Editing a minibinder against a FecR family protein

Target, a FecR family protein from Comamonadaceae (possibly a single domain): MSDRFLLCALVAALLATPAWADTAPKGERAGTFKQVEGSVTATLGSETRKVRSGDAVFPNDRIQTAADGAAALTLRDGTELVLGPQAQLQVAGFEFEPTTQSGSLLLSLLHGSLRMVSGLIAKLQPEKAQVKTPTLVIGLRGTDFIVEAP

Starting binder, 74 residues: MSEELLAKIYIRASPDDEFWVELVDSVELEVRVKRDDDNGYPYVEVEDEDDDTKVEVFLLDDDEVRIEIYRRRR

Predicted structure:
């Protein structure tokens, strides 16, 4: 019963180098900040960073724009997002495999305004794309929309 | 007798586009924005069995719809 596990453990030990154990894993990036105005931050877990144009967006980032802030970002599936001032958006889920064009997208707009232009996930697999607010669940196929959540 | 705005939504619909909205914890409200395959005009279907909500629909352009969703305060 345990002989297969011993063989798997030996193979895993050969593949698992100490260098991989020294870094906290960051998920594959979800996208890129294309344009940032004013003060915009991204929080991942307990770490908050001020973002600029060209910075990466990661799955589970919580993005917050100040009163003078605004941000445009593009996800790896081509989804375009624009946050207005005083907005809070979490990229609660993002997966995209460019070879198969399969993935999933979950956005949570806690308040403020969000414009979304569908990328490949929402166009090809709409059941895998969802936008939530505290009160609403939004589903879409291929749509360009703005939602304002007070 | 006040109303609380839950969301304001602006949708630009193309012929193959679909858009729908539900309450987080309920299926008693459903709003669907569709485009007629034959003539290309947008239309909105509202199923609202929730007495505590109000949905207002505005056709702004040939391809643009605004939806406002409110919670009634008693």
């Amino acid at each position: 019963m345990s002989d297969r596990f011993l063989l798997c453990a030996l193979v895993a030990a050969l593949l698992a180098t100490p260098a991989w154990a020294d870094t906290a894993p960051k998920g594959e990036r979800a996208g890129t900040f294309k344009q940032v105005e004013g003060s915009v931050t991204a929080t991942l877990g307990s770490e908050t960073r001020k973002v600029r144009s060209g910075d990466a967006v990661f799955p589970n980032d919580r993005i917050q724009t100040a009163a003078d802030g605004a941000a445009a970002l593009t996800l790896r599936d081509g989804t375009e997002l624009v946050l207005g001032p005083q907005a809070q958006l979490q990229v609660a889920g993002f997966e995209f495999e460019p070879t198969t064009q399969s993935g999933s997208l979950l956005l949570s707009l806690l308040h403020g305004s969000l414009r979304m232009v569908s990328g490949l996930i929402a166009k090809l697999q709409p059941e895998k794309a969802q936008v939530k607010t505290p009160t609403l669940v939004i589903g879409l196929r291929g749509t360009d929309f703005i939602v304002e959540a007070p | 007798m006040s109303e609380e705005l839950l969301a304001k939504i602006y949708i630009r619909a193309s012929p193959d586009d679909e858009f729908w909205v539900e309450l987080v914890d309920s299926v008693e409200l459903e709003v669907r924005v569709k485009r007629d395959d034959d003539n290309g005009y947008p239309y909105v279907e509202v199923e609202d069995e929730d007495d505590d909500t109000k949905v207002e629909v505005f056709l702004l352009d040939d391809d643009e719809v605004r939806i406002e969703i409110y919670r009634r305060r008693r």

The site runs from target T133 to P150, where two strands, L136–R141 and D144–E148, are joined by a turn. The binder's first strand makes backbone hydrogen bonds with the later one, and its second strand with the earlier one. Below, residues numbered above 100 are always the target's, and the rest are the binder's.

Nothing was measured: the structures and all effects on binding are model predictions. Each variant is compared with the parent, the best design so far, and its edits are dropped unless it becomes the new parent.

1. The edits are L6M and E22D. L6, in the first strand, rests against T135, while E22, in the second, pairs its backbone with V137. Introduced together, they are predicted to impair binding severely. The variant has no reliable pose, so there are no new contacts to read. Aspartate is a poor strand former and methionine is floppier than leucine, but either edit could be responsible.

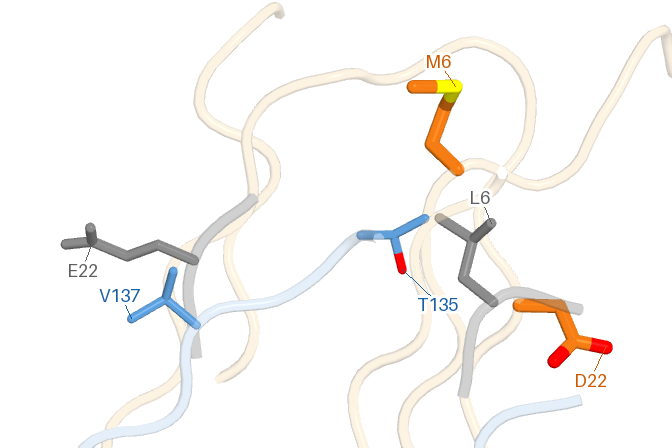
L6M and E22D near T135 and V137, overlaid on the parent's pose, with old side chains gray, new ones orange and target residues blue. Only one of the repeated predictions is pictured each time, with dashes for its possible hydrogen bonds; the text goes by what most predictions agree on, which may be fewer bonds.

2. E18S changes a second-strand residue that holds R141 through a backbone hydrogen bond, side-chain packing and a salt bridge. Here, modelled binding gets much worse. Serine keeps only the backbone bond, the pose shifts, and contacts such as I9 with V147 disappear. The charge pair probably helps anchor the binder.

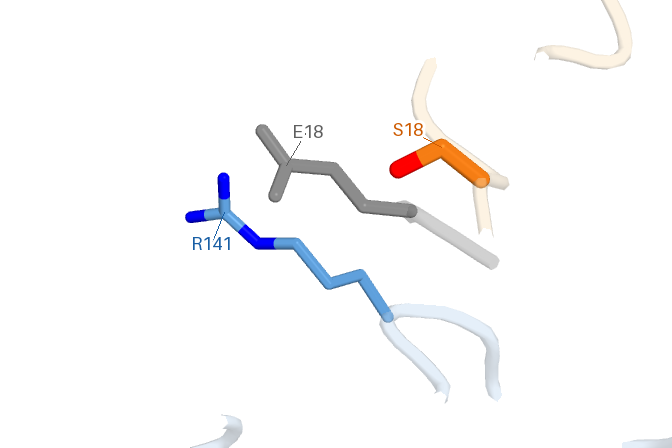
E18S beside target R141.

3. E18W puts a large aromatic in place of that same partner of R141. The predicted outcome is a large loss of affinity. Tryptophan keeps the backbone bond and lies against R141 and P126, in a shifted pose. Extra surface apparently cannot replace the negative charge.

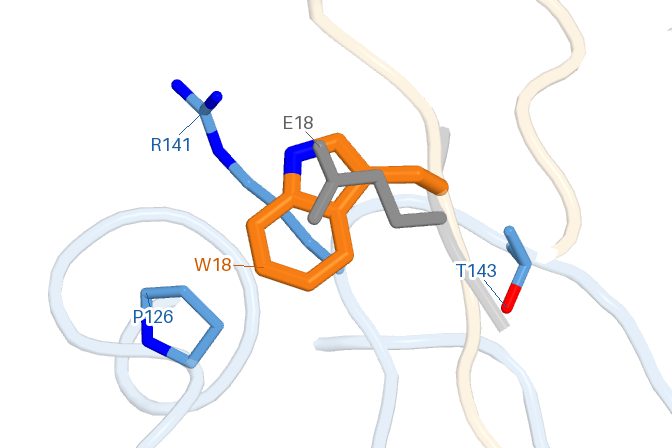
E18W with target P126, R141 and T143.

4. I9L and D17F alter a first-strand residue touching V147 and a loop residue lying against G142 and T143. The pair has essentially no effect on predicted binding. L9 still meets V147, while F17 keeps only T143. As the pose moves, D16 gains a salt bridge with R141 but F19 and V21 lose some packing, so gains and losses may cancel.

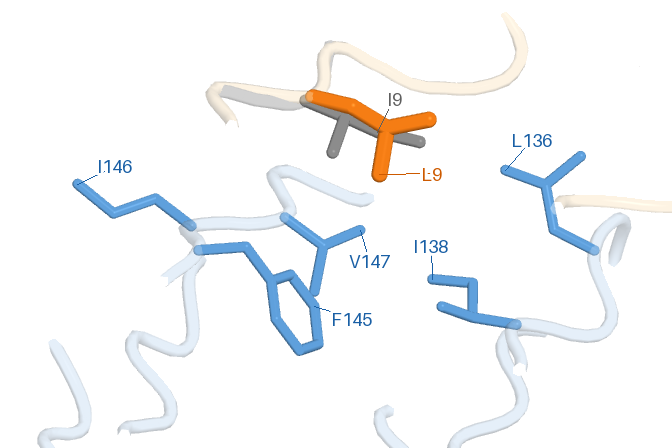
I9L among target L136, I138, F145, I146 and V147.

5. L6A trims the side chain that rests on T135. With this edit, computed binding gets much worse. Alanine still touches T135, but the pose shifts and V21 leaves I138. Leucine's bulk may help seat this end of the strand, or support the binder's own fold.

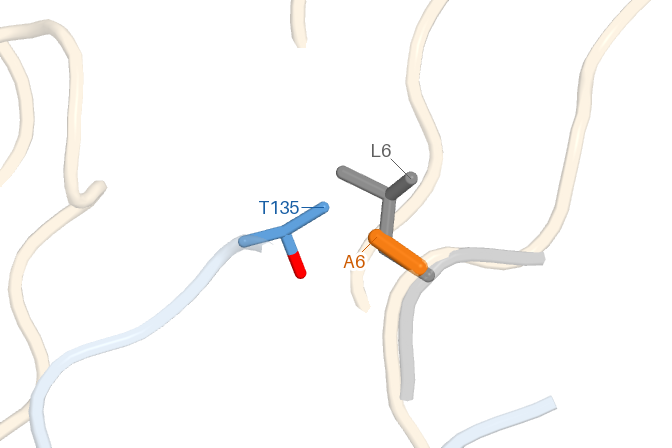
L6A beside target T135.

6. F19L changes a second-strand residue that contacts I138, T143 and F145. The prediction is a gain of affinity, and this variant becomes the parent. Leucine keeps I138 and F145 and gives up T143. In the adjusted pose, I9 reaches I138, and I11 reaches T143 and F145. The smaller side chain probably lets the first strand settle onto this hydrophobic patch.

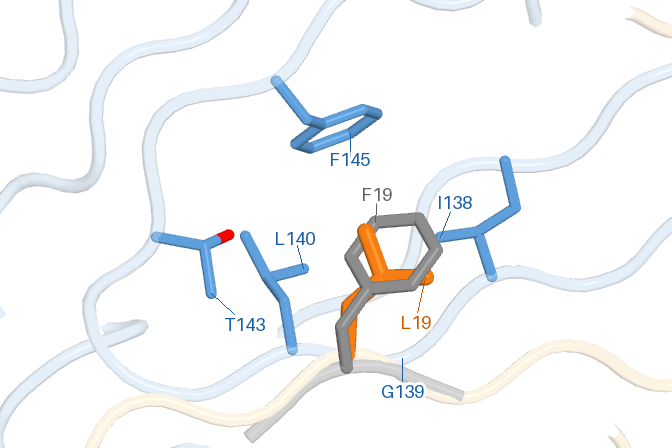
F19L with target I138, G139, L140, T143 and F145.

7. A7M lengthens a first-strand residue that touches L136. In the model, it impairs binding. Methionine contacts T133, I138 and V147 as well as L136, so the contacts alone don't explain the loss. It may crowd a spot where alanine lets the chains sit close.

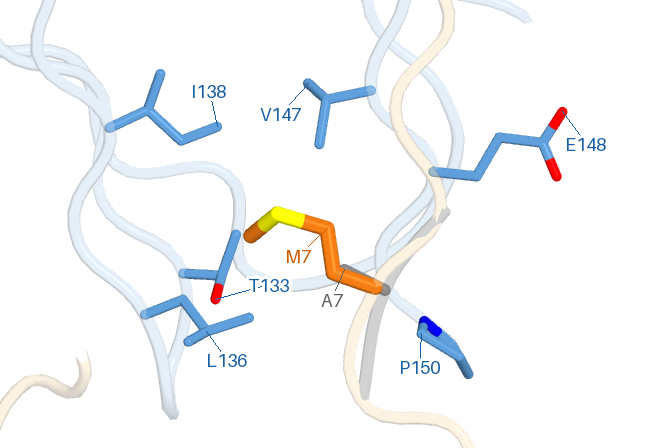
A7M amid target T133, L136, I138, V147, E148 and P150.

8. Y10R replaces a first-strand residue that meets I146 with both backbone and side chain. This time, predicted binding stays about where it was. Arginine keeps the backbone hydrogen bond but loses the packing, suggesting that the ring contributes little.

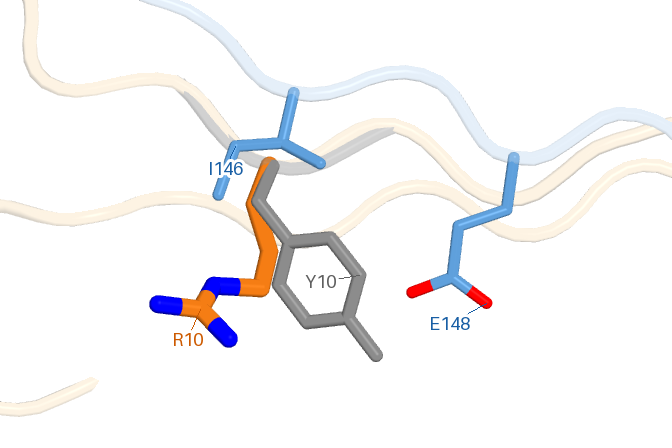
Y10R near target I146 and E148.

9. Y10M and R12L change that same tyrosine and the first-strand arginine whose backbone pairs with D144. The expected outcome is a loss of affinity. Both backbone bonds survive, and L12 lies against D144 and I146, but M10 has no packing on I146 and I11 loses T143 and F145. Since variant 8 tolerates losing the ring, I suspect the greasy leucine beside an acidic residue, though neither edit is tested alone.

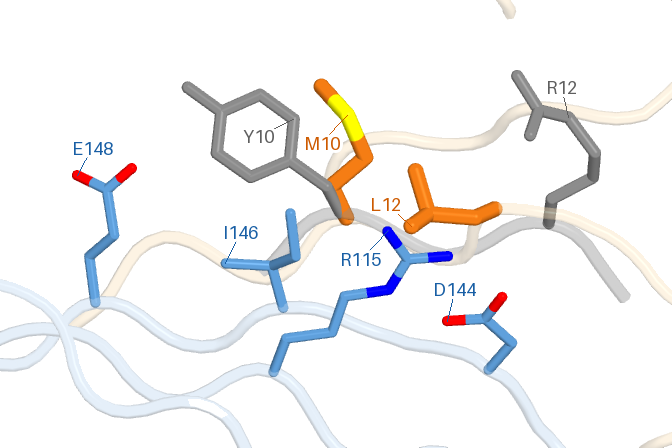
Y10M and R12L with target R115, D144, I146 and E148.

10. W20T and E22V both sit in the second strand, where W20 hydrogen-bonds to the backbone of G139 and covers G139 and L140, and E22 pairs with V137. Together they weaken predicted binding. The backbone bonds remain, but threonine leaves G139 and L140 uncovered, and I9 loses I138. Glycine leaves room for a broad ring to lie flat, so losing tryptophan is a plausible cause, although V22 may contribute.

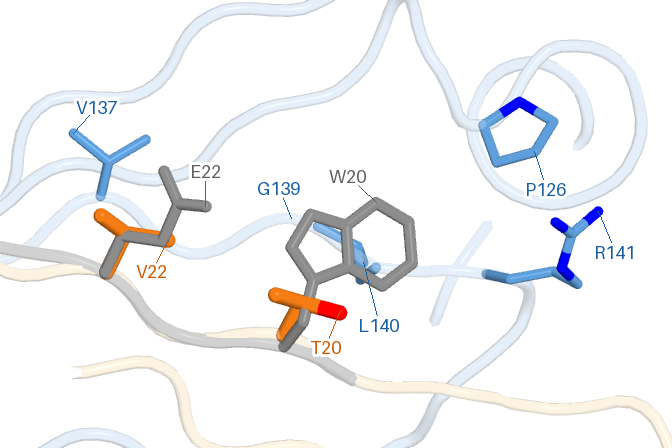
W20T and E22V with target P126, V137, G139, L140 and R141.

11. K8R and I9M are neighbors in the first strand. In the parent, K8 makes only a backbone hydrogen bond with E148, and I9 touches I138 and V147. With this pair, modelled binding gets better, making it the new parent, with F19L retained. R8 adds packing and a salt bridge with E148, and M9 extends to F145 while keeping I138 and V147. Longer reach could help at either position, so the credit can't be divided.

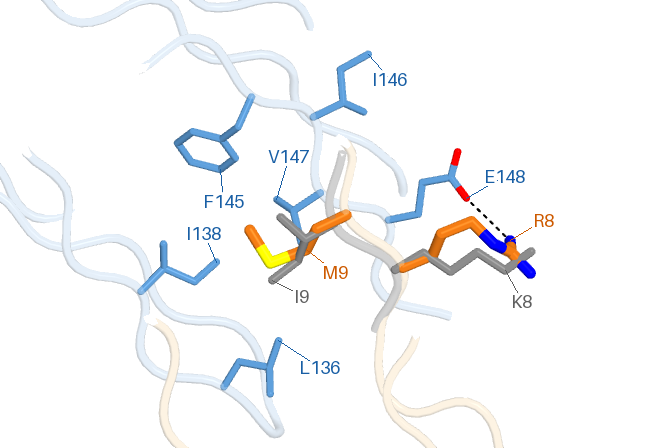
K8R and I9M with target L136, I138, F145, I146, V147 and E148.

12. D17N removes the charge from a loop residue now lying against R141, G142 and T143. The computed result is a loss of affinity. Asparagine hydrogen-bonds to the backbone of G142 but no longer touches R141 or T143. New contacts elsewhere, including a salt bridge between R12 and D144, don't compensate. Lost attraction to R141 might matter, but variant 4 tolerates an uncharged residue here in a different context, so the reason is uncertain.

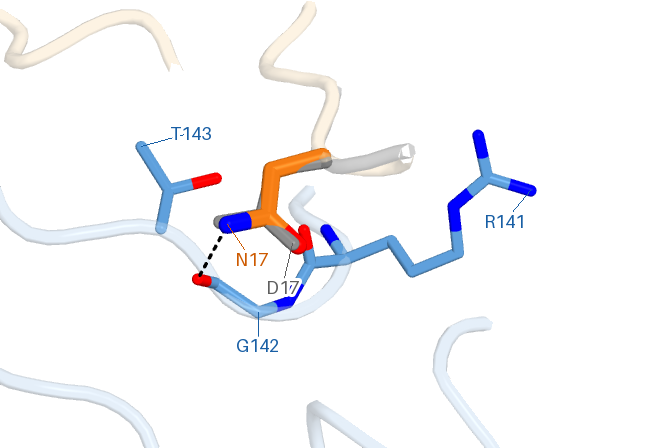
D17N at target R141, G142 and T143.

13. E22T changes the residue whose backbone pairs with V137. It has no real effect on predicted binding. Threonine suits strands and keeps the hydrogen bond, although V21 slips off I138. The position appears to need its backbone more than its charge.

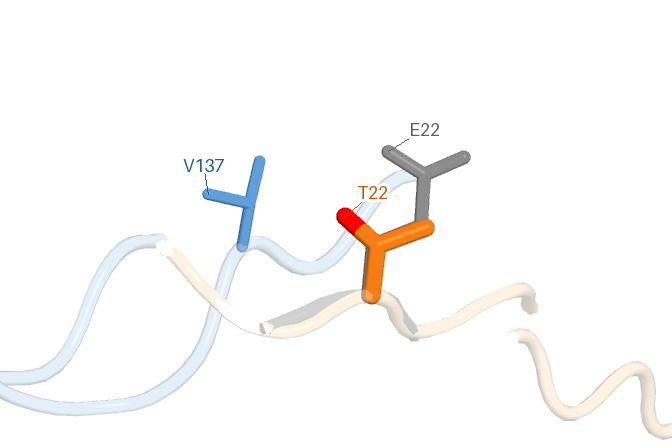
E22T beside target V137.

14. D16I and E18Y replace two acids at R141: the loop residue D16 makes a backbone hydrogen bond to it, and E18 supplies backbone pairing and the salt bridge. For this pair, computed binding gets much worse. I16 touches T143 instead, and Y18 keeps the pairing and rests on R141 without a salt bridge. D17 also loses G142 and T143, and W20 loses L140. This fits the other E18 edits, though D16I may add to the damage.

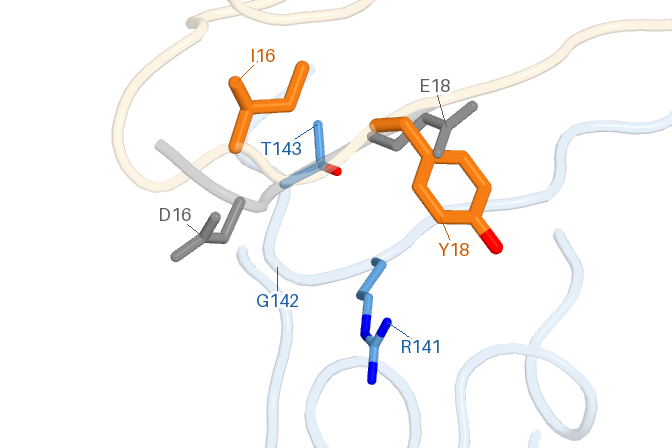
D16I and E18Y around target R141, G142 and T143.

15. L6N puts a polar side chain where leucine packs against T135 and also makes a backbone hydrogen bond to it. The predicted outcome is a large drop in affinity. Asparagine still touches T135, but that bond goes, as does the one from D16 to R141. Taken with L6A, this suggests that the position needs hydrophobic bulk.

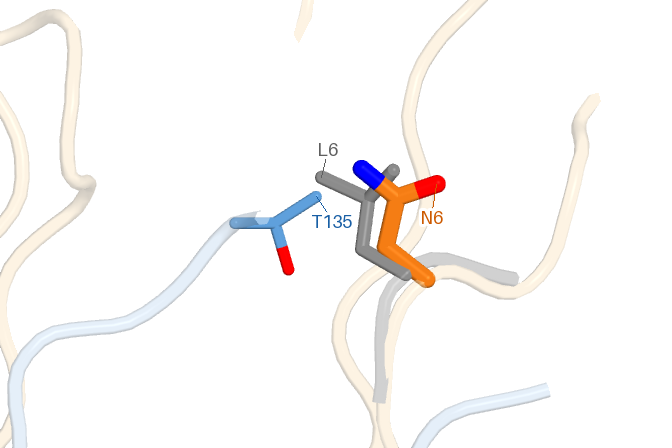
L6N beside target T135.

16. V24Q changes a loop residue that touches P134 through V137 and pairs with the backbone of T135. The edit leaves modelled binding about the same. Glutamine gives up P134, keeps the rest and adds a hydrogen bond to the backbone of T133. That looks like an even trade at the edge of the site.

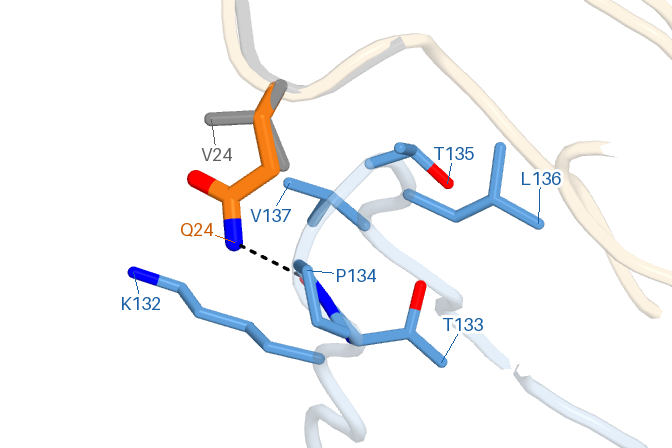
V24Q along target K132 through V137.

17. R12K swaps one basic residue for another where the binder's backbone pairs with D144. Here, expected binding stays roughly where it was. Lysine preserves both the hydrogen bond and the positive charge, which probably makes the two interchangeable.

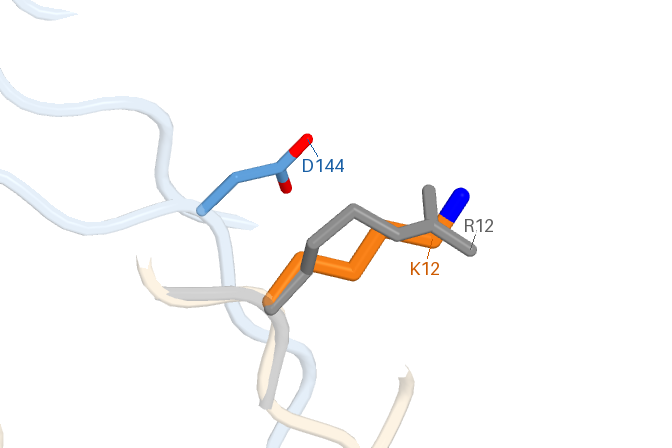
R12K beside target D144.

18. D16E lengthens the loop acid that makes a backbone hydrogen bond to R141. The prediction is little or no change in affinity. That bond remains, while D17 loses T143 and V21 loses I138. With the charge and backbone contact intact, side-chain length seems to matter little.

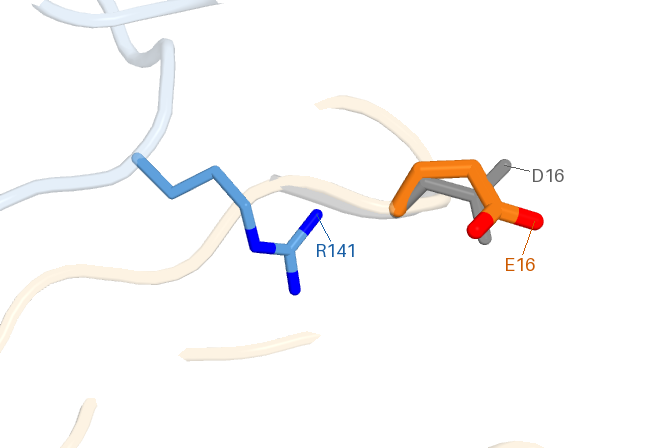
D16E beside target R141.

The best design overall is variant 11, which carries K8R, I9M and F19L. It has a confidently modelled interface and is predicted to bind better than the start.

Final binder: MSEELLARMYIRASPDDELWVELVDSVELEVRVKRDDDNGYPYVEVEDEDDDTKVEVFLLDDDEVRIEIYRRRR

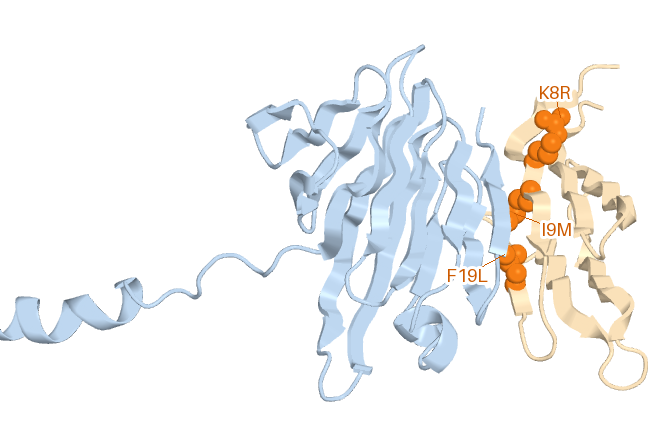
The final complex, with the target pale blue, the binder pale orange and the side chains changed from the start as orange spheres.

For this target, the predictions favor two strands paired along its backbone: binder positions 8, 10 and 12 with E148, I146 and D144, and positions 18, 20 and 22 with R141, G139 and V137. The clearest side-chain preferences are glutamate at 18, to pair with R141, and leucine at 6, against T135. On the hydrophobic patch of L136, I138, F145 and V147, fit seems to matter more than size, with alanine preferred to methionine at 7 and leucine to phenylalanine at 19. Arginine at 8, facing E148, and methionine at 9 are favored as a pair. Tryptophan at 20 and a basic residue at 12 look worth keeping, on less direct evidence.

Positions 10, 16, 22 and 24 each tolerate a substitution that preserves their backbone bonds. The predictions argue against losing the charge at 18, a small or polar residue at 6, extra bulk at 7, and asparagine in place of aspartate at 17.